# Antibody Fv designs against a DUF1330 domain-containing protein

The target is a DUF1330 domain-containing protein from Gammaproteobacteria.

Target sequence: MKALMIIQASITDLEKFKAYSAKAPSVVQQFGGKYVCIRTESEQLEGDNDSRKIVISEWPSMDAARKFWHSHEYQEIKKLRKDAATINVYLVEKN

Starting Fv, numbered sequentially along each chain: VH: QVQLQQSGPELVKPGASVKMSCKASGYTFPFYFMGWVKQRTGQGLEWIGEIFPLFDLVYYNEKFKDKATLTADKSSNTAYMQLSSLTSEDSAVYFCARLELDLEYAMLYWGQGTTVTVSS VL: DIELTQSPASLSASVGETVTITCRASGNIDGKLAWYQQKQGKSPQLLVYKASNLADGVPSRFSGSGSGTQYSLKINSLQPEDFGSYYCQHADVTSDLTFGGGTKLEIK

Modelled complex:
């Protein structure tokens, strides 16, 4: 069963975020992830105003996505975005 | 192999705008910064700015923030630069180049350059 | 903000000679320096990254060295194809990308 990782982000420090953005895609690929929705411009159809950017990646399994998330490789680059963005991350099993 | 193919030369009038392209192939376009560099005839290299297409993040040299606009089309693997309010100072060759993060932002792959000539 | 000062601005040399081009940074850049060669009418080509690492396919007669604020590109036994312009470059996550002013290497 494949999995989806759904990221909602608001970047609060563009310069700090540059270092994270530069390194994140290669680590995602290293652990078998694939970006499947990379639209930074989304259309809000209903609800309170929410201008957060949406990024979706697909993973071979829930376990593969968890392995990526808890890996030493990812946890090191995650520090680069500390205090640079407000981020919600969800992991969902794809049917 | 990685290739960056830039659009052809432009002859434009002062006060106009021009938009040039840099089409990427041989790699996953959204995952790498694309930089833009200016070179006037017989002069050195000047960094304009860069774009990260995956997140649509743009970084400008302060000198160029009111002159250049960087965009990207992820569906066509193409980066664009628009120059506005052209003057003779904008006559130059403009290069795109991919930034290599693992090489401390060195640029291994360059486009062939787009020549812009601003004349009345 | 880092400024790079290249010297000399121009240099004449003969085939077979050894030349050195220098690049001085306005502050410590911790080896984050690249060197490029540009031939007339062509795009720049990467020679050296991280101060001393040769890019793939670059002849071993090129070498980079330095630390802190002082960096050099050395070309041993110049060949006809080595004439052109040379640029140093610095960038990191907190600094804008910047180039040195360039060094034109001409045949004597």
């Amino acid at each position: 069963m494949k999995a989806l990782m759904i990221i909602q982000a608001s970047i609060t420090d563009l310069e700090k975020f540059k270092a994270y953005s530069a390194k994140a895609p290669s680590v995602v690929q290293q652990f078998g992830g694939k970006y499947v929705c990379i639209r930074t411009e989304s259309e809000q159809l209903e609800g309170d105003n929410d201008s957060r950017k949406i990024v979706i990646s697909e993973w071979p399994s829930m376990d593969a996505a968890r392995k990526f998330w808890h890996s030493h490789e990812y946890q090191e680059i995650k520090k680069l975005r500390k205090d640079a963005a407000t981020i919600n991350v969800y992991l969902v099993e794809k049917n | 192999q990685v290739q960056l193919q830039q659009s052809g030369p432009e002859l434009v009038k002062p006060g106009a705008s021009v938009k040039m392209s840099c089409k990427a192939s041989g790699y996953t376009f959204p995952f790498y910064f694309m930089g833009w560099v200016k070179q006037r005839t017989g002069q050195g290299l000047e960094w304009i700015g860069e774009i990260f297409p995956l997140f649509d993040l743009v970084y400008y040299n302060e000198k160029f923030k009111d002159k250049a606009t960087l965009t990207a089309d992820k569906s066509s693997n193409t980066a664009y630069m628009q120059l506005s309010s052209l003057t003779s100072e904008d006559s130059a060759v403009y290069f795109c180049a991919r930034l290599e993060l693992d090489l401390e932002y060195a640029m291994l792959y360059w486009g062939q350059g787009t020549t812009v000539t601003v004349s009345s | 903000d880092i400024e790079l000062t290249q010297s000399p601005a121009s240099l004449s040399a003969s085939v077979g000679e050894t030349v050195t081009i220098t690049c001085r940074a306005s502050g410590n850049i911790d080896g984050k320096l690249a060197w490029y060669q540009q031939k007339q009418g062509k795009s720049p080509q990467l020679l050296v990254y991280k101060a001393s690492n040769l890019a793939d396919g670059v002849p071993s007669r090129f070498s980079g060295s330095g630390s802190g604020t002082q960096y050099s590109l050395k070309i041993n036994s110049l060949q006809p194809e080595d004439f052109g312009s040379y640029y140093c470059q610095h960038a990191d996550v907190t600094s804008d990308l910047t180039f040195g002013g360039g060094t034109k290497l001409e045949i004597k």

All structures and binding outcomes on this page are computed predictions, not measurements.

## 1. Heavy-chain V58G and light-chain A91G

With V58G in CDR-H2 and A91G in CDR-L3, the design is predicted to bind about as well as the baseline (the best design so far, here the starting Fv). Heavy-chain position 58 only grazes target Leu14 as either valine or glycine, and light-chain position 91 has no consistent target contact in either form. Neither side chain appears to contribute much, so neither mutation is carried forward.

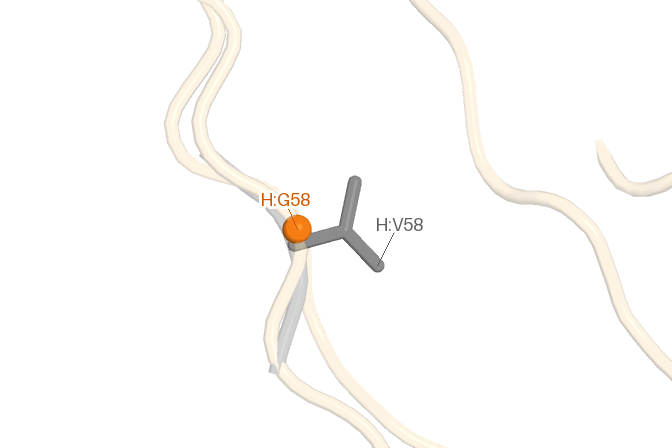
Heavy-chain V58G, with the old side chain gray and the new one orange; target residues are blue in the close-ups, but none is near enough to be drawn here. In every panel, a dashed line is a polar contact in that particular model; the discussion ignores those that don't recur across predictions.

## 2. Heavy-chain F55K and Y59I

Combining F55K and Y59I, both in CDR-H2, makes the design far less likely to bind, by the model, and leaves no reliable bound pose. In the baseline, heavy-chain Phe55 rests against target Phe17, Ser21 and Val55. Heavy-chain Tyr59 lies along target Leu14, Glu15 and Lys18 and hydrogen-bonds to the backbone of Leu14 and Lys18.

Lysine brings a charge to a largely nonpolar patch, while isoleucine lacks tyrosine's reach and hydroxyl. Either could be responsible, and both are dropped.

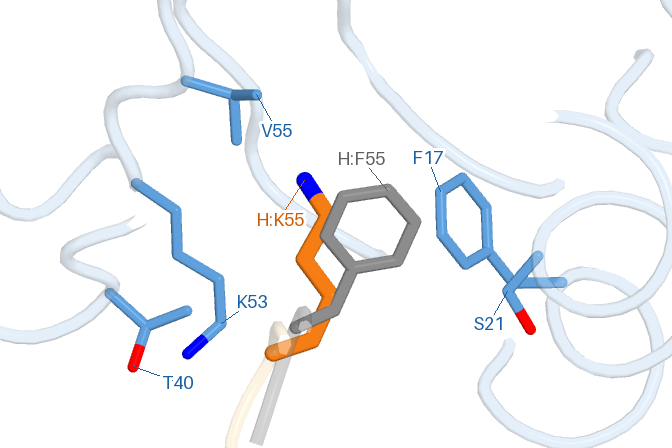
Heavy-chain F55K laid onto the earlier design's pose, with target Phe17, Ser21, Thr40, Lys53 and Val55.

## 3. Heavy-chain F52Y

F52Y in CDR-H2 is predicted to bind far worse, and the model cannot place the Fv with confidence. The baseline's heavy-chain Phe52 sits against Ser21 and Pro25 on the target's helical surface. Tyrosine adds only a hydroxyl, which suggests that the ring tip has no spare room, or no partner for a buried polar group. Phe52 stays.

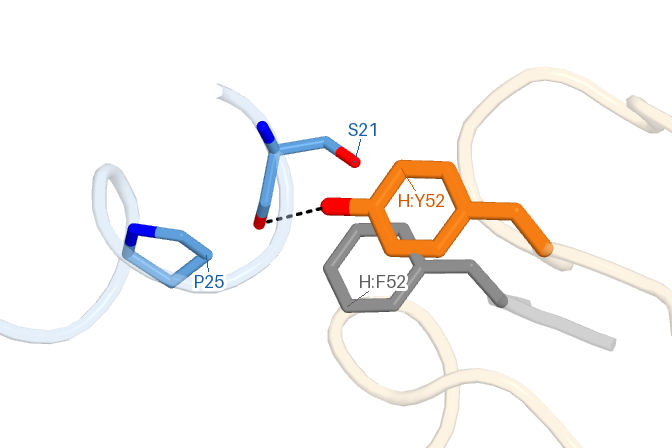
Heavy-chain F52Y, with target Ser21 and Pro25.

## 4. Heavy-chain E50R

The modelled interface deteriorates sharply with E50R in CDR-H2, to the point that no dependable pose remains. Heavy-chain Glu50 forms a salt bridge with target Lys18 in the baseline. Arginine removes that pairing and would set a longer, positive side chain opposite the lysine, a likely source of repulsion. The baseline is unchanged.

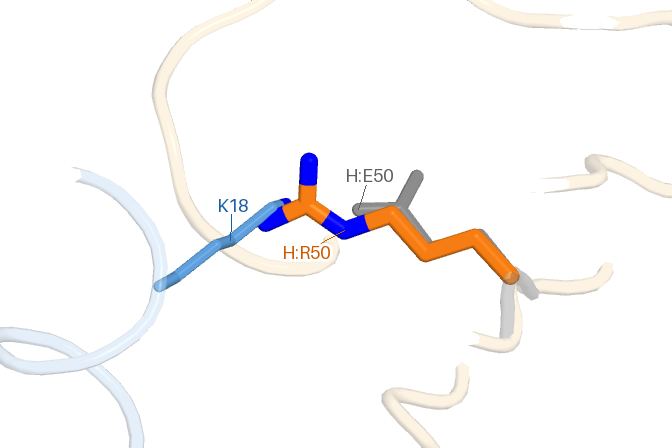
Heavy-chain E50R laid onto the earlier design's pose, with target Lys18.

## 5. Light-chain V93F

By the model, V93F in CDR-L3 is much less likely to bind, and its placement on the target is uncertain. Light-chain Val93 normally meets target Ala19, pairing a compact nonpolar side chain with a methyl group on the helical surface. A phenyl ring is probably too large for that gap. Valine is retained.

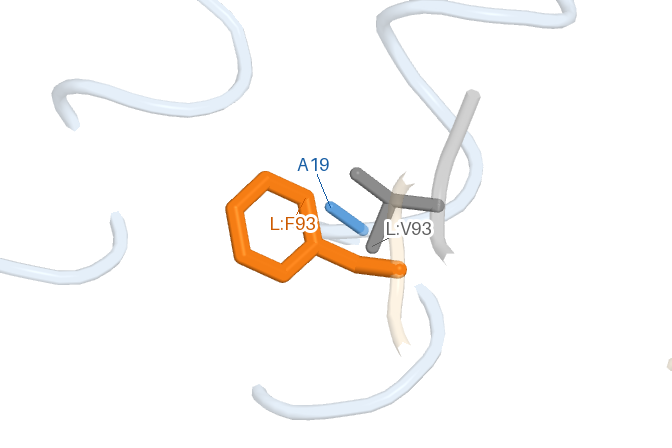
Light-chain V93F, with target Ala19.

## 6. Heavy-chain P30I and E50I

The design carrying P30I in CDR-H1 and E50I in CDR-H2 is predicted to bind much worse, with no trustworthy pose. Heavy-chain Pro30 leans on Ile38 in a target loop. Isoleucine keeps that position nonpolar but gives up proline's constraint on the backbone.

At heavy-chain position 50, isoleucine cannot pair with the charge of target Lys18. That loss could be enough alone, but the effect of P30I cannot be separated from it. Neither mutation is kept.

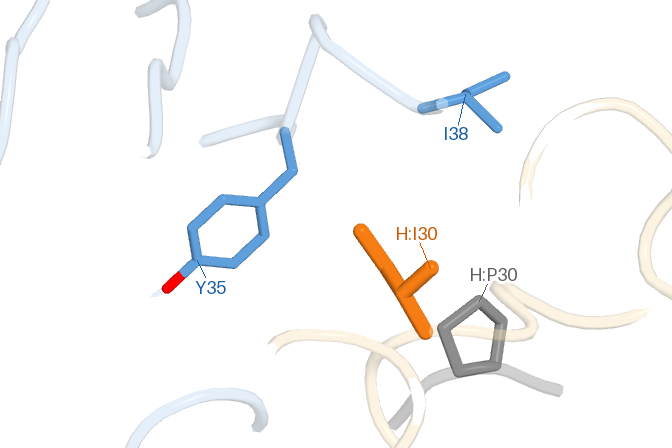
Heavy-chain P30I, with target Tyr35 and Ile38.

## 7. Heavy-chain F33L and F52L

With F33L in CDR-H1 and F52L in CDR-H2, the modelled interface deteriorates severely and the binding mode becomes uncertain. The baseline's rings cover neighbouring parts of the target: heavy-chain Phe33 meets Lys18 and Ala22, and heavy-chain Phe52 meets Ser21 and Pro25. Leucine is nonpolar too, but it is smaller and lacks a flat face, so the pair may leave this surface poorly covered. Their individual effects are unknown, and both phenylalanines remain.

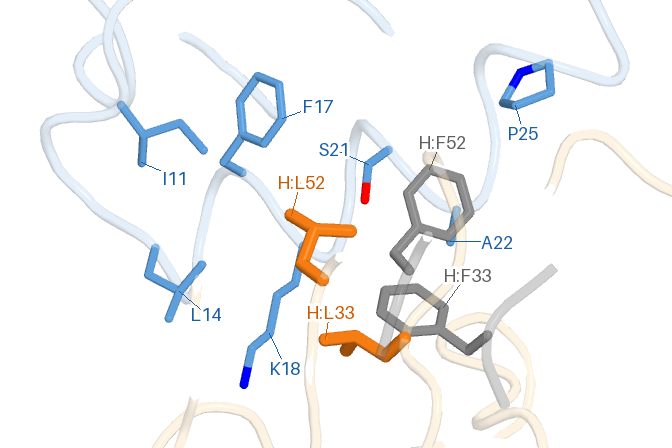
Heavy-chain F33L and F52L, with target Ile11, Leu14, Phe17, Lys18, Ser21, Ala22 and Pro25.

## 8. Heavy-chain L101T

L101T in CDR-H3 is predicted to bind better and becomes the baseline. Heavy-chain Thr101 touches target Ala22, just as leucine did. Elsewhere, heavy-chain Phe31 loses contact with target Gln29, heavy-chain Phe52 with target Pro25, and heavy-chain Leu57 with target Leu14.

These contacts do not explain the gain. One possibility is that a shorter, more polar side chain sits more comfortably next to Ala22.

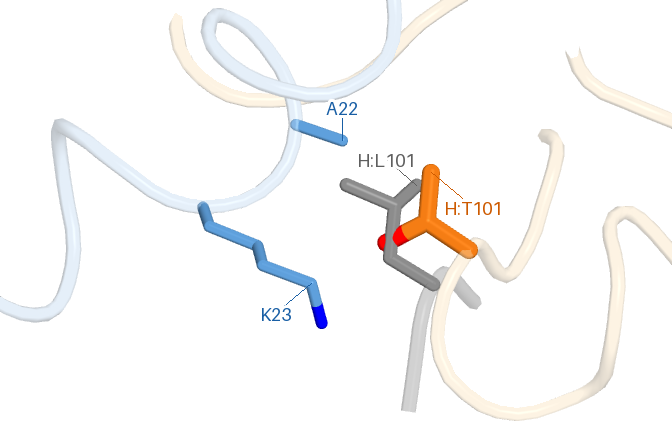
Heavy-chain L101T, with target Ala22 and Lys23.

## 9. Heavy-chain F31L and Y105F

Pairing F31L in CDR-H1 with Y105F in CDR-H3 improves the modelled interface, and both mutations join the baseline. Heavy-chain Leu31 keeps phenylalanine's contacts with target Pro25 and Tyr35. Heavy-chain Phe105 retains tyrosine's contact with target Lys18 and also reaches Ala22.

Nearby, heavy-chain Phe33 now touches target Ser21, and heavy-chain Thr101 hydrogen-bonds to the backbone of target Ala22. Both mutations trim a side chain, which may let the loops settle closer to the target, though neither can be credited alone.

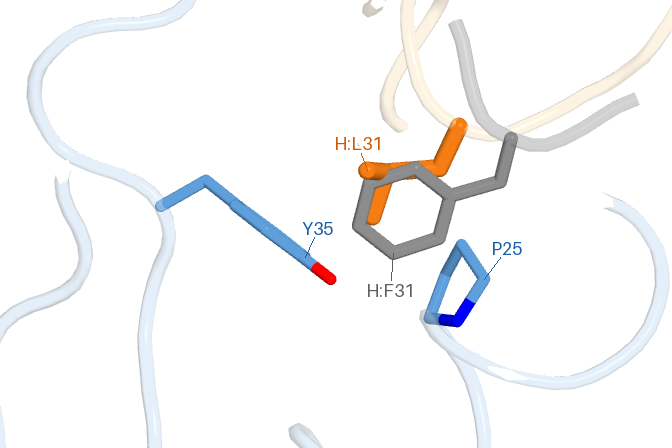
Heavy-chain F31L, with target Pro25 and Tyr35.

## 10. Heavy-chain L31M

L31M in CDR-H1 makes the design less likely to bind, by the model. Heavy-chain Met31 meets the same target residues as leucine, Pro25 and Tyr35, and heavy-chain Asp56 even gains a salt bridge with target Lys53. The contacts therefore give no clear reason for the decline. Methionine's flexible chain may fit less snugly than branched leucine, which stays in the baseline.

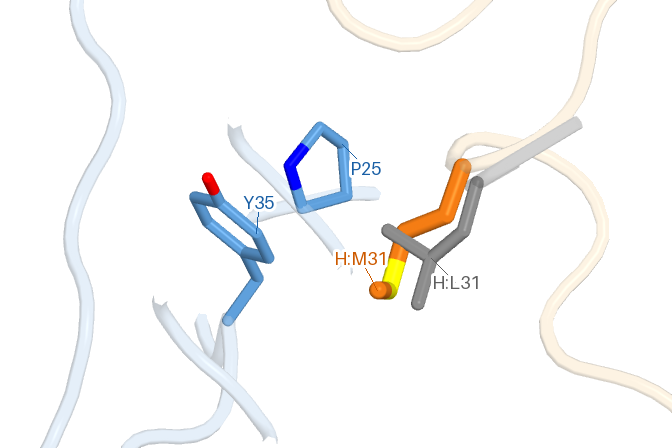
Heavy-chain L31M, with target Pro25 and Tyr35.

## 11. Heavy-chain F105N

The modelled interface deteriorates with F105N in CDR-H3. Heavy-chain Phe105 covers target Lys18 and Ala22, whereas the small, polar asparagine makes no lasting contact. Light-chain Val93 shifts from target Ala19 to Ala22, and the backbone of light-chain Ser95 gains a hydrogen bond to target Lys18.

That rearrangement does not appear to replace a ring lying against the alanine and the lysine's hydrocarbon stem. Phe105 is kept.

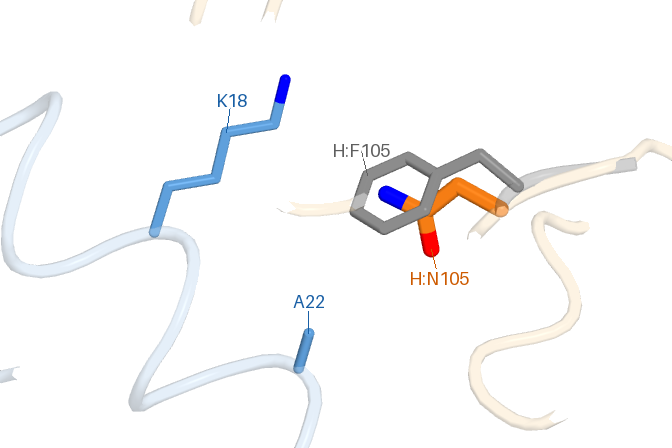
Heavy-chain F105N, with target Lys18 and Ala22.

## 12. Heavy-chain T101D

Predicted binding is essentially unchanged by T101D in CDR-H3. Heavy-chain Asp101 still touches target Ala22 but lacks threonine's hydrogen bond to its backbone. Heavy-chain Lys74 also loses contact with target Ile38, as does heavy-chain Phe105 with target Lys18.

Since both threonine and aspartate work here, a short polar side chain may matter more than that particular hydrogen bond. The baseline keeps Thr101.

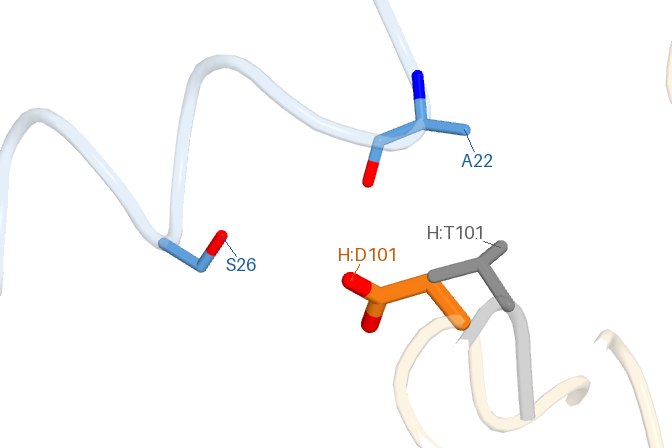
Heavy-chain T101D, with target Ala22 and Ser26.

## 13. Heavy-chain L31W and light-chain V93G

Together, L31W in CDR-H1 and V93G in CDR-L3 are predicted to bind far worse. Heavy-chain Trp31 keeps leucine's contacts with target Pro25 and Tyr35 and extends to Gln29, while heavy-chain Lys74 gains a hydrogen bond to target Thr40. Light-chain Gly93 gives up valine's packing against target Ala19 and only brushes Glu15, Lys18 and Ala19.

The bulky indole may disturb the fit, or glycine may leave a gap and loosen its loop. The design does not distinguish these causes, and both mutations are discarded.

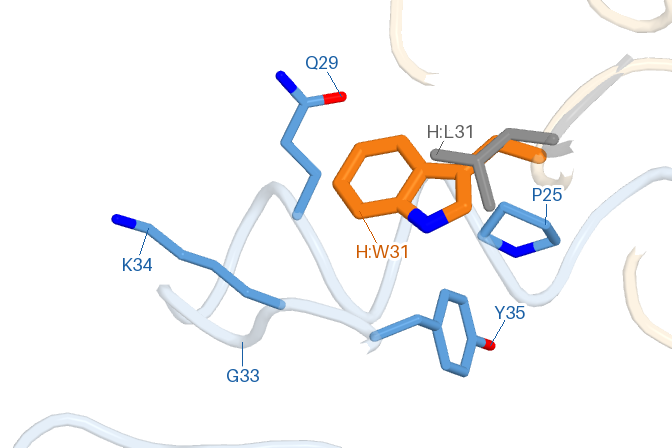
Heavy-chain L31W, with target Pro25, Gln29, Gly33, Lys34 and Tyr35.

## 14. Heavy-chain L57I

With L57I in CDR-H2, the design is about as likely to bind as the baseline, by the model. Heavy-chain Leu57 sits against target Ile11 and Phe17, and isoleucine keeps those contacts while adding Leu14. This hydrophobic patch seems to accept either isomer. The extra contact brings no clear benefit, so Leu57 remains.

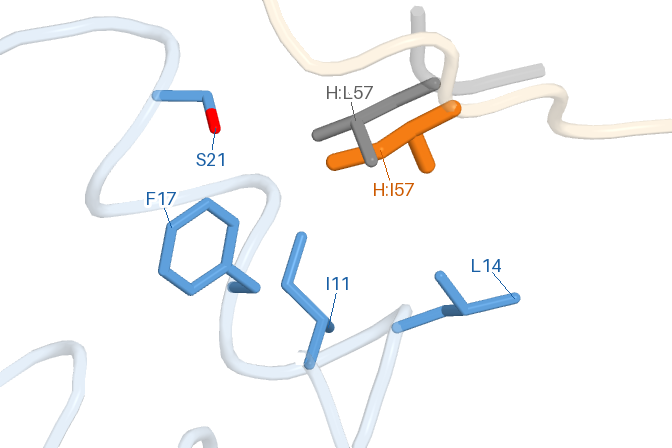
Heavy-chain L57I, with target Ile11, Leu14, Phe17 and Ser21.

## 15. Heavy-chain F55I

The modelled interface improves with F55I in CDR-H2, and the mutation is carried forward. The baseline's heavy-chain Phe55 contacts target Phe17 and Val55. Isoleucine holds on to Phe17 but exchanges Val55 for Lys53, also on a target strand.

A compact, branched side chain may fit better between Phe17 and the lysine's hydrocarbon stem. The position evidently does not need a ring, though the earlier design containing F55K hints that it should stay nonpolar.

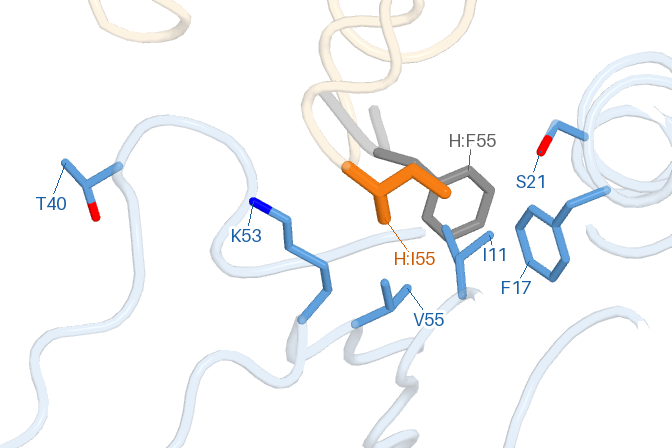
Heavy-chain F55I, with target Ile11, Phe17, Ser21, Thr40, Lys53 and Val55.

## 16. Heavy-chain F33M

F33M in CDR-H1 is predicted to bind worse. Heavy-chain Phe33 spans target Lys18, Ser21 and Ala22, but methionine reaches only Ser21 and Ala22. Heavy-chain Ile55 also loses target Lys53, and heavy-chain Tyr59 loses its hydrogen bond to the backbone of target Leu14, although heavy-chain Leu57 gains contact with Leu14.

A rigid ring probably covers this surface better and helps hold neighbouring contacts in place, consistent with the earlier design containing F33L. Phe33 stays.

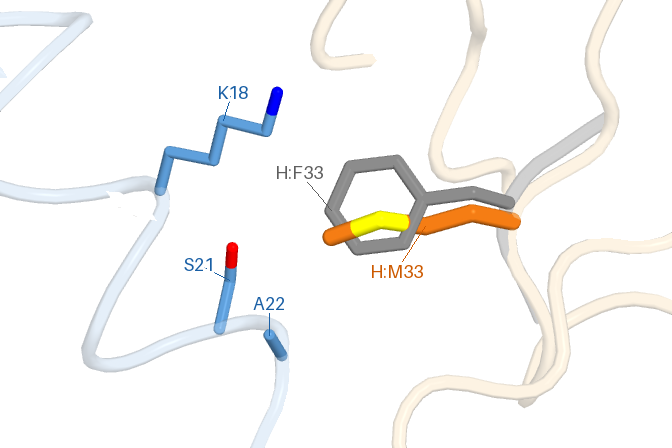
Heavy-chain F33M, with target Lys18, Ser21 and Ala22.

## 17. Heavy-chain E50S

By the model, E50S in CDR-H2 leaves the Fv far less likely to bind, without a credible pose. Serine is short and neutral, so it cannot reproduce the salt bridge between heavy-chain Glu50 and target Lys18. It adds neither bulk nor positive charge, which points to loss of the carboxylate as the problem shared with E50R and E50I. Glu50 is retained.

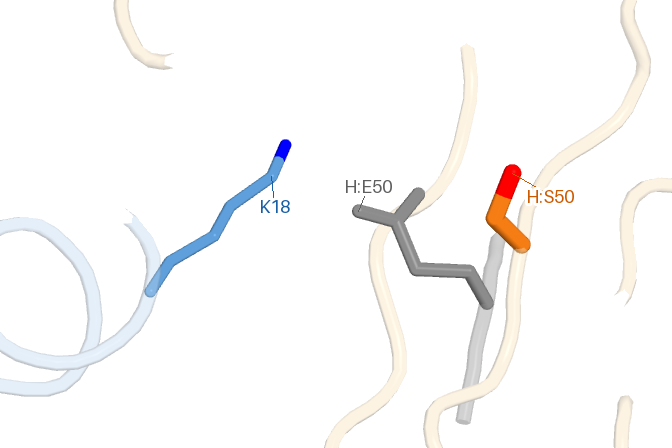
Heavy-chain E50S, with target Lys18.

## The final design and what the target wants

The best design overall is design 15, which carries heavy-chain F31L, F55I, L101T and Y105F with an unchanged light chain. It is predicted to bind far better than the starting Fv, and its interface is modelled with confidence.

Final sequence: VH: QVQLQQSGPELVKPGASVKMSCKASGYTFPLYFMGWVKQRTGQGLEWIGEIFPLIDLVYYNEKFKDKATLTADKSSNTAYMQLSSLTSEDSAVYFCARLETDLEFAMLYWGQGTTVTVSS VL: DIELTQSPASLSASVGETVTITCRASGNIDGKLAWYQQKQGKSPQLLVYKASNLADGVPSRFSGSGSGTQYSLKINSLQPEDFGSYYCQHADVTSDLTFGGGTKLEIK

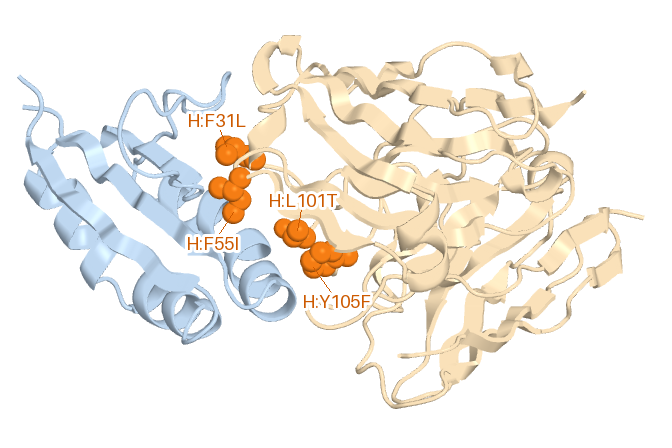
The final complex, with the target pale blue, the Fv pale orange and the side chains that differ from the start as orange spheres.

The predictions favor an interface built around target Lys18. Heavy-chain Glu50 pairs with its charge, while heavy-chain Phe33, Tyr59 and Phe105 lie against it. Tyr59 also hydrogen-bonds to the target backbone at Leu14 and Lys18. Along the same helical surface, the model favors phenylalanine at heavy-chain position 52 against target Ser21, a short polar residue at heavy-chain position 101 against target Ala22, and a compact valine at light-chain position 93 against target Ala19.

Branched aliphatic side chains suit the flanking patches in the model. Isoleucine at heavy-chain position 55 meets target Phe17 and Lys53, leucine or isoleucine at heavy-chain position 57 covers target Ile11 and Phe17, and leucine at heavy-chain position 31 rests on target Tyr35. Heavy-chain Pro30 and Leu54 meet target Ile38. In the heavy-chain framework, Lys74 forms a salt bridge with target Glu41 and Ser75 hydrogen-bonds to target Arg39, though neither position is tested by mutation.

The predictions argue most strongly against removing the negative charge at heavy-chain position 50, adding a hydroxyl to heavy-chain Phe52, or putting a ring at light-chain position 93. They also disfavor methionine at heavy-chain positions 31 and 33 and asparagine at heavy-chain position 105. Throughout, side chains that fit the local shape and charge appear to matter more than extra bulk or extra contacts.